# Fitting a minibinder to a Sel1 repeat protein

A tryptophan, the next-to-last residue of the chain, marks this site on a Sel1 repeat family protein from Providencia. The surrounding surface is mostly helical and rich in tyrosines and acidic side chains. All structures here are models, and every verdict on binding is computed from them rather than measured.

Target: MIALSYPLNSIYKKYANKPSDPMAQFYLAEMYFEGKGVSKNYSRAIEWYIKSANQGYADAQLELGYLYYYGDVIKQDKDKASELFKKACLNGIEDYDELCAEWR

Starting binder: SLLAELLRIYADAIEAGRLDGVSPERVAELSDSDRRYFRKTSAFISYRWEKLGNPTPEQRAIMARVIRKAIQ

The 72-residue binder meets the site with helix 3, including R36, A43, F44 and Y47, and helix 4, including I62 and V66. Each trial mutates the current lead, initially the starting binder, and is compared with it.

## Helices 3 and 4 against the site

Q: Suppose R36Y+I45F were present. Would the binder be predicted to bind more poorly?

A: Yes, more poorly. Binder R36 forms salt bridges with target E30, E34 and E63, a hydrogen bond to Y49, and contacts with F33 and Y66, while binder I45 only grazes target L99. The mutant cannot be placed reliably, so its contacts are unknown. Losing a positive charge amid glutamates is a plausible cause, though both changes are in helix 3 and neither is tested alone.

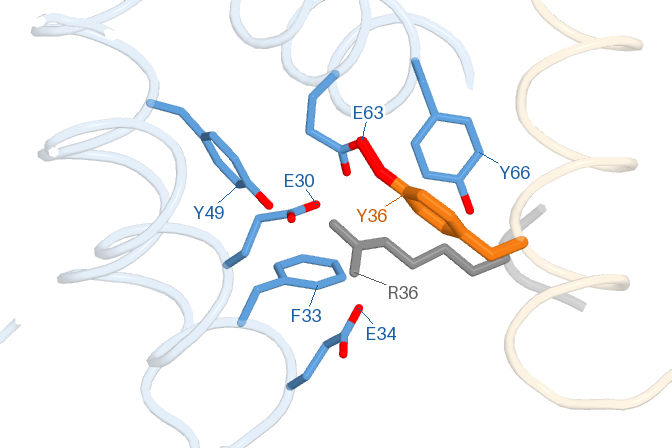
R36Y near target E30, E34 and E63, with the old side chain gray, the new one orange and target residues blue. Each close-up shows one of several predicted models, with close polar atoms joined by dashes; only those that persist from model to model count as bonds in the text.

Q: Is R48K+I62V+A70Q a help, a hindrance or neither for predicted binding?

A: A help. Binder K48 keeps the arginine's salt bridge to target E102 and its contact with W103, and also reaches L99. In helix 4, V62 touches target E98 and L99 as isoleucine did, and position 70 stays clear. The added nonpolar contact may contribute, but credit is shared. This becomes the current lead.

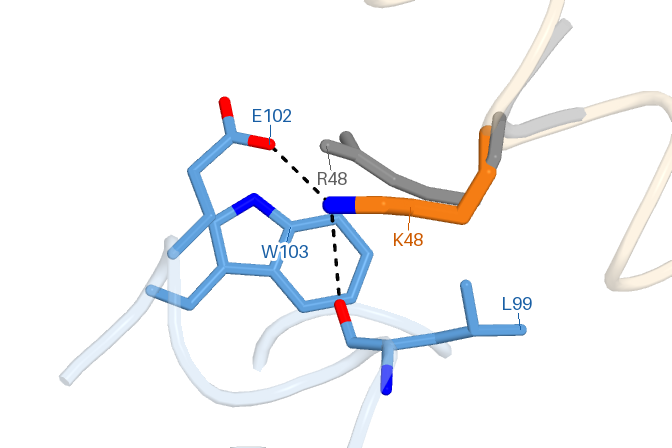
R48K beside target L99, E102 and W103.

Q: Would A43P+V66P be expected to give a better binder?

A: No, a far worse one in the prediction. Binder A43 rests against target Y69 and Y70, with a backbone hydrogen bond to Y70, and binder V66 lies against target Y96 and L99. No dependable complex emerges for the mutant. Proline lacks the amide hydrogen a helix needs, so both binding helices may be distorted.

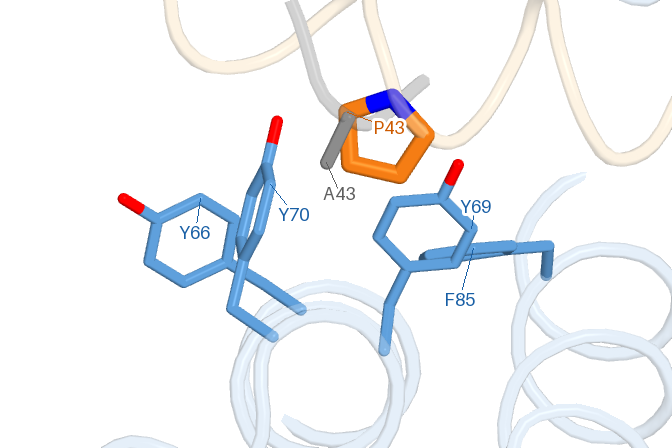
A43P with target Y66, Y69, Y70 and F85.

Q: After R36Q+F44M, does predicted binding go down?

A: Yes, sharply. Binder Q36 still touches target F33 but loses the glutamate salt bridges and the bond to Y49. Binder M44 stays in the hydrophobic pocket around target L62, F85, Y96 and L99, though it no longer reaches C89. New contacts elsewhere do not compensate. The missing charge is again a likely cause, with methionine a possible contributor.

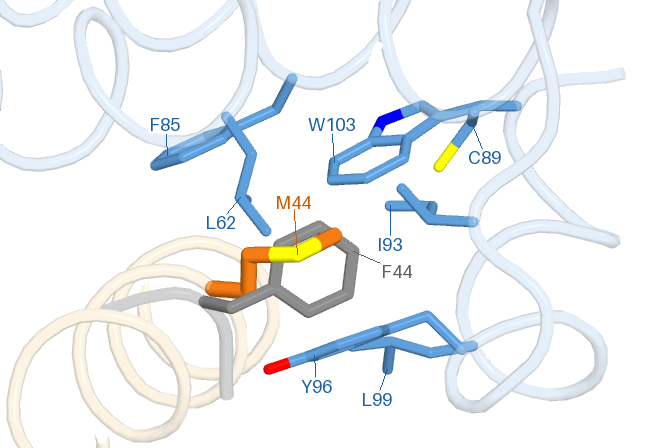
F44M among target L62, F85, C89, Y96 and L99.

## Helix 3 beside target S82 and F85

Q: For T41Q+Y47R, in which direction does predicted binding move?

A: Downward. Binder Q41 turns a faint contact with target Y96 into a hydrogen bond. Binder R47 keeps tyrosine's bond to target S82 and contact with F85, loses W103, and adds contacts with Y69 and K78 and a salt bridge to D79. The contacts alone do not explain the decline; an aromatic ring may simply suit this surface better.

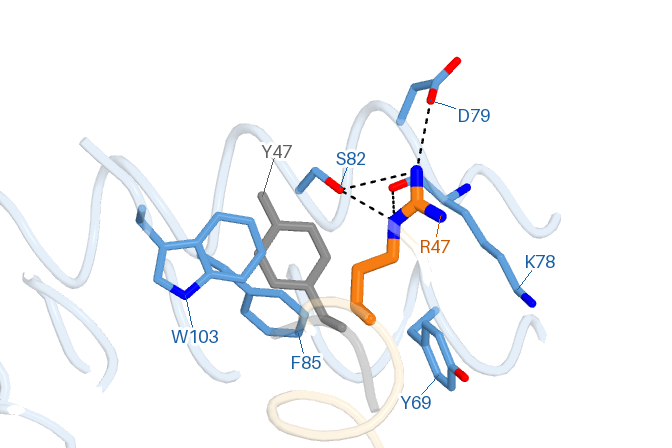
Y47R near target K78, D79, S82 and F85.

Q: Does T41V+Y47W improve predicted binding?

A: Yes, it goes up. Binder V41, like threonine, only brushes target Y96. Binder W47 retains the S82 hydrogen bond and F85 contact while exchanging target W103 for K86. Elsewhere, binder E50 gains a salt bridge to target K78, and R39 loses its backbone bond to target Y70. Indole offers a broad face plus a hydrogen bond donor, which may explain the gain, although V41 could share in it. Both mutations enter the current lead.

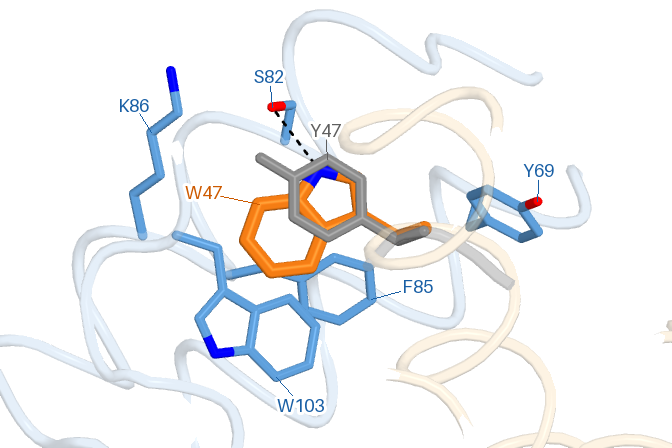
Y47W beside target S82, F85 and K86.

## The tyrosine cluster and the W103 edge

Q: Suppose R39E+A43G were introduced. Would modelled binding be poorer?

A: Yes, much poorer. Binder E39 touches target Y66 and Y70 but gives up arginine's salt bridge to D72. Binder G43 keeps its backbone bond to target Y70, yet loses the packing against Y66, Y69 and Y70 that alanine provides. Charge reversal, the missing methyl and glycine's weak helix preference could all contribute.

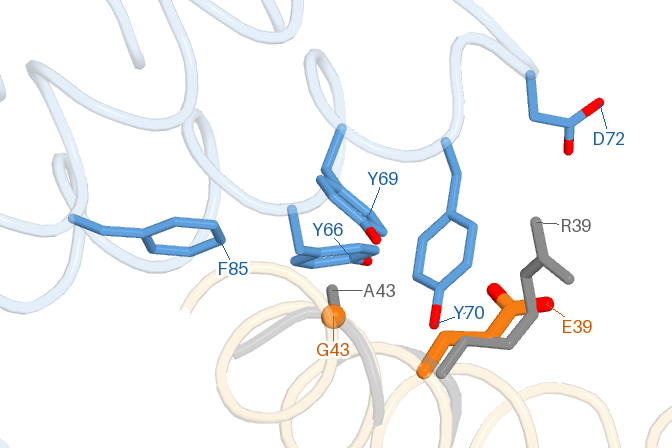
R39E+A43G with target Y66, Y69, Y70 and D72.

Q: What is the predicted verdict on K48Q+L52Y: help, hindrance or neither?

A: Neither, really. Binder Q48 still touches target L99 but loses W103 and a hydrogen bond to the L99 backbone. Binder Y52 leaves target W103 and merely skims L99. These contacts appear negotiable, and the current lead stays.

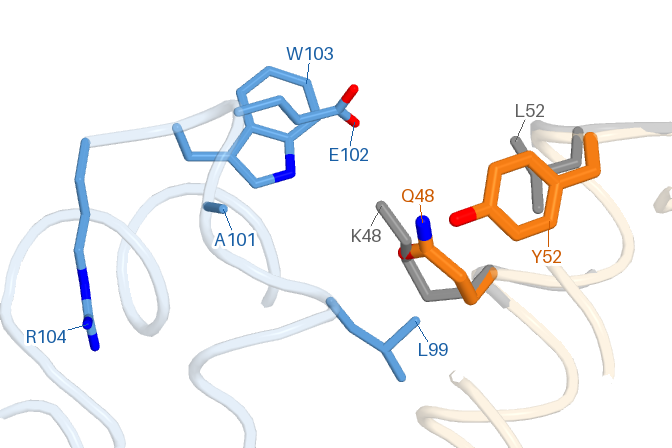
K48Q+L52Y near target L99, E102 and W103.

Q: Would choosing A43S+F44Y give a better binder in the model?

A: No, it is predicted to be far worse. Binder S43 keeps alanine's contacts, and Y44 keeps phenylalanine's except for target I93. So small a change in contacts does not explain the drop. Each mutation adds a hydroxyl in nonpolar surroundings, where shedding water may be costly.

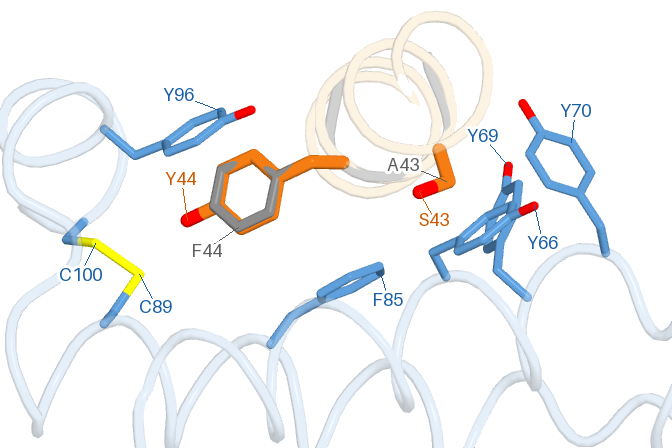
A43S+F44Y among target Y66, Y69, Y70, F85, C89 and Y96.

Q: With Q59W+Q70G, does computed binding fall?

A: No, it stays about level. In helix 4, W59 touches target L99 where glutamine touched W103, and G70 loses only glancing contacts with target D95 and Y96. Binder K48 also leaves target W103, while R39 gains a hydrogen bond to target Y66. Extra bulk brings no net benefit in this pair, and neither mutation is kept.

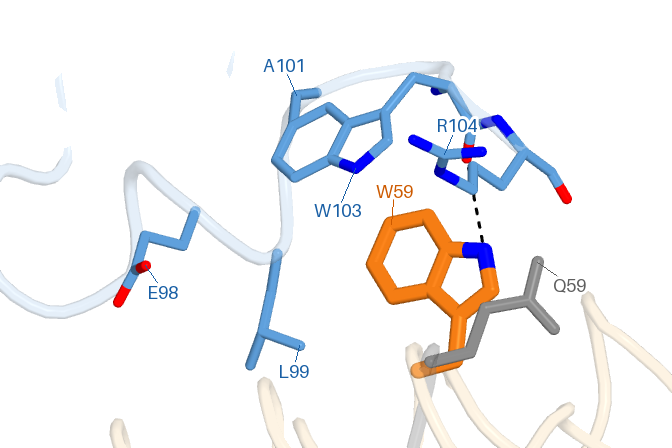
Q59W near target E98, L99 and W103.

Q: Which way does A43I+E50Y+K69N shift predicted binding?

A: Steeply downward. The model finds no trustworthy placement. In the current lead, binder E50 bonds to target Y69 and pairs with K78, while binder K69 pairs with target E98. Both charges are removed, and branched isoleucine may crowd the tyrosines around binder position 43. These effects cannot be separated.

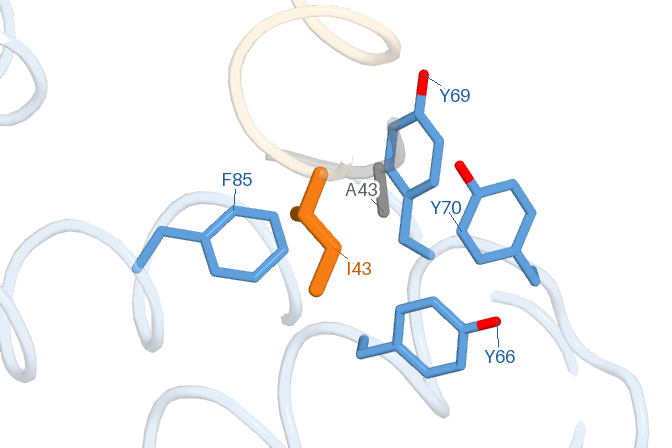
A43I with target Y66, Y69, Y70 and F85.

## Helix 4 and the flanks of helix 3

Q: Does L52G+Q70N make for tighter predicted binding?

A: No, it weakens. Binder G52 loses leucine's contact with target W103, while N70 skims target D95 and Y96 much as glutamine does. Binder K69 also loses its salt bridge to target E98. Since the L52Y variant leaves W103 without penalty, glycine loosening helix 3 is a more plausible reason than that contact alone.

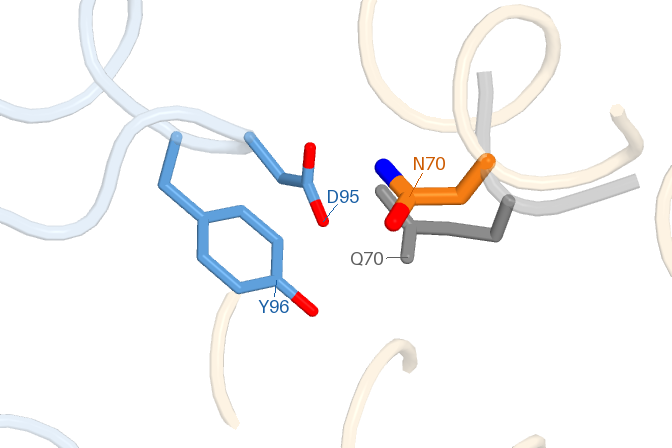
Q70N beside target D95 and Y96.

Q: Suppose the binder carried E50R+Q59K+V66G. Would it be a poorer binder in the model?

A: Yes, its predicted binding is far poorer. Binder R50 loses the bond to target Y69 and puts a positive charge beside K78, replacing a salt bridge. Binder G66 loses valine's packing against target Y96 and L99, and contacts at binder positions 42 to 44 thin out. Binder K59 trades target W103 for a salt bridge to E102, apparently too little to offset the repulsion and lost packing.

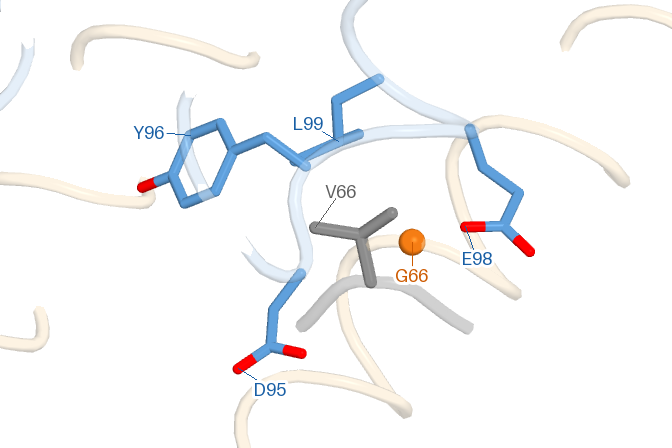
V66G near target D95, Y96, E98 and L99.

Q: Does R39P+E50R+V62I help, hinder or leave predicted binding alone?

A: It hinders. Binder P39 touches target Y66 and Y70 but cannot pair with D72, and R50 again faces target K78. Binder I62 keeps target E98 and W103 but loses L99. The lost salt bridges and a proline in helix 3 are the likelier causes.

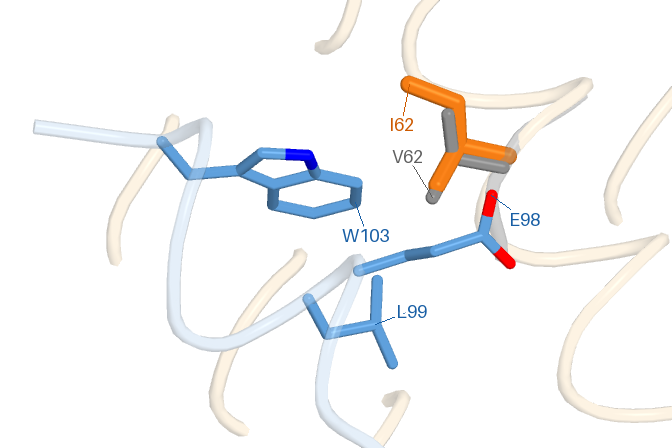
V62I beside target E98, L99 and W103.

Q: Would A43G+V66N be expected to beat the current lead?

A: No, it is predicted to bind worse. Binder G43 again loses its packing against the target tyrosines. Binder N66 keeps target Y96 and L99 and adds a hydrogen bond to the D95 backbone, while binder K48 and V62 slip off L99. The decline is milder than with R39E+A43G, hinting that R39E adds its own cost, though the partner mutations differ.

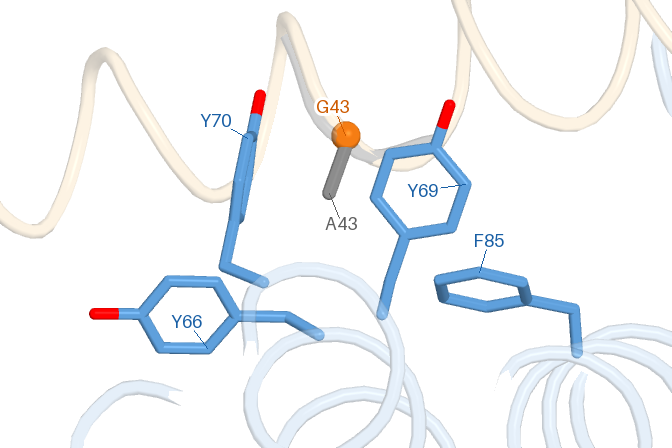
A43G with target Y66, Y69, Y70 and F85.

## The rim and the hydrophobic pocket

Q: After S42V+K51Q, does predicted binding drop?

A: No, it rises instead. Binder V42 gives up serine's hydrogen bond to target Y70 and only grazes it, while binder R39 regains its backbone bond to that tyrosine. Binder K51 lies close to target K86, and neutral Q51 removes this like-charge pairing while lightly touching S82 and K86. Relief of repulsion is a reasonable, though unisolated, explanation. This becomes the current lead.

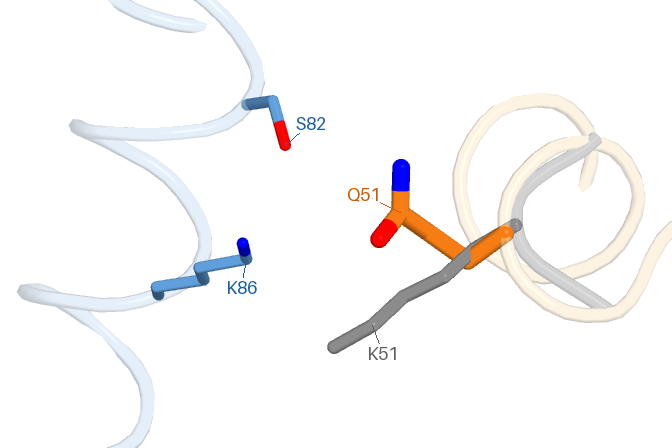
K51Q near target S82 and K86.

Q: For F44L+Q59N+V62T, what is the direction of the predicted change?

A: There is no clear change. Binder L44 keeps target L62, F85 and Y96, gains Y66, and loses C89, I93 and L99. Binder N59 newly reaches target W103, as does M63, and T62 moves there from E98. The pocket seems to accept leucine, perhaps helped by these additions. The current lead stays.

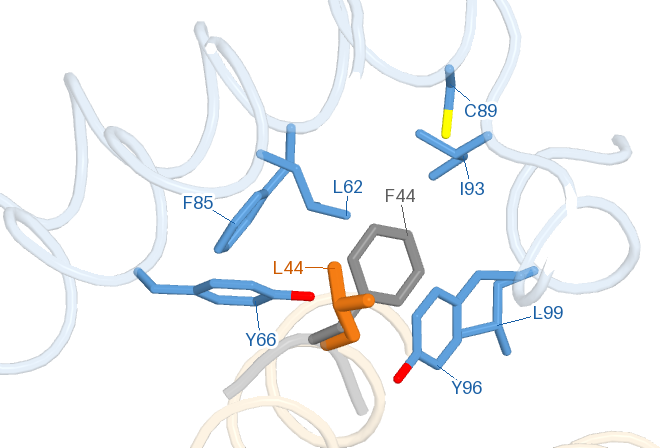
F44L among target L62, Y66, F85 and Y96.

## What the target favors

The best design carries T41V+S42V+Y47W+R48K+K51Q+I62V+A70Q and is predicted to bind far better than the starting binder, with a confidently modelled interface.

Final binder: SLLAELLRIYADAIEAGRLDGVSPERVAELSDSDRRYFRKVVAFISWKWEQLGNPTPEQRAVMARVIRKQIQ

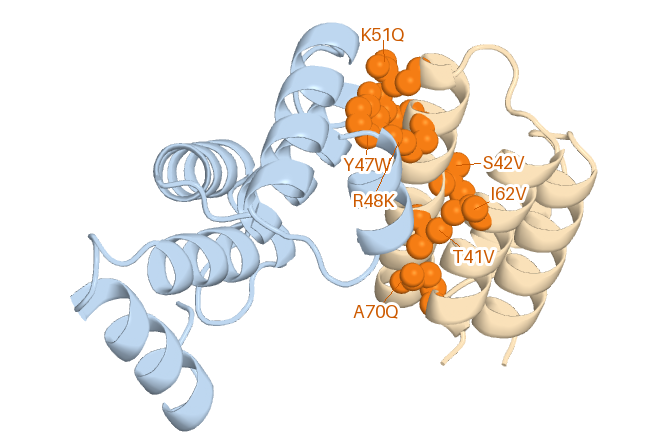
The final complex, with the target pale blue, the binder pale orange and side chains that differ from the start as orange spheres.

Because mutations arrive in groups, each positional preference is an inference. The predictions favor a nonpolar center on helix 3: small A43 against the target tyrosines, phenylalanine or possibly leucine at 44 in the pocket, and W47 against target S82 and F85. On helix 4, they favor V66 against target Y96 and L99.

Around this center they favor complementary charges: binder R36 at the target glutamates, R39 at D72, E50 near K78, and neutral Q51 beside K86. Binder K40 pairs with target E63, and R65 and K69 with E98, though K40 and R65 are never varied. Binder positions 48, 59, 62 and 70 look more tolerant.

The predictions disfavor proline and, at the contacting helical positions 43, 52 and 66, glycine. They also count against bulk at 43, added hydroxyls at 43 and 44, loss of the arginines at 36 and 39, and positive charge facing the target's lysines.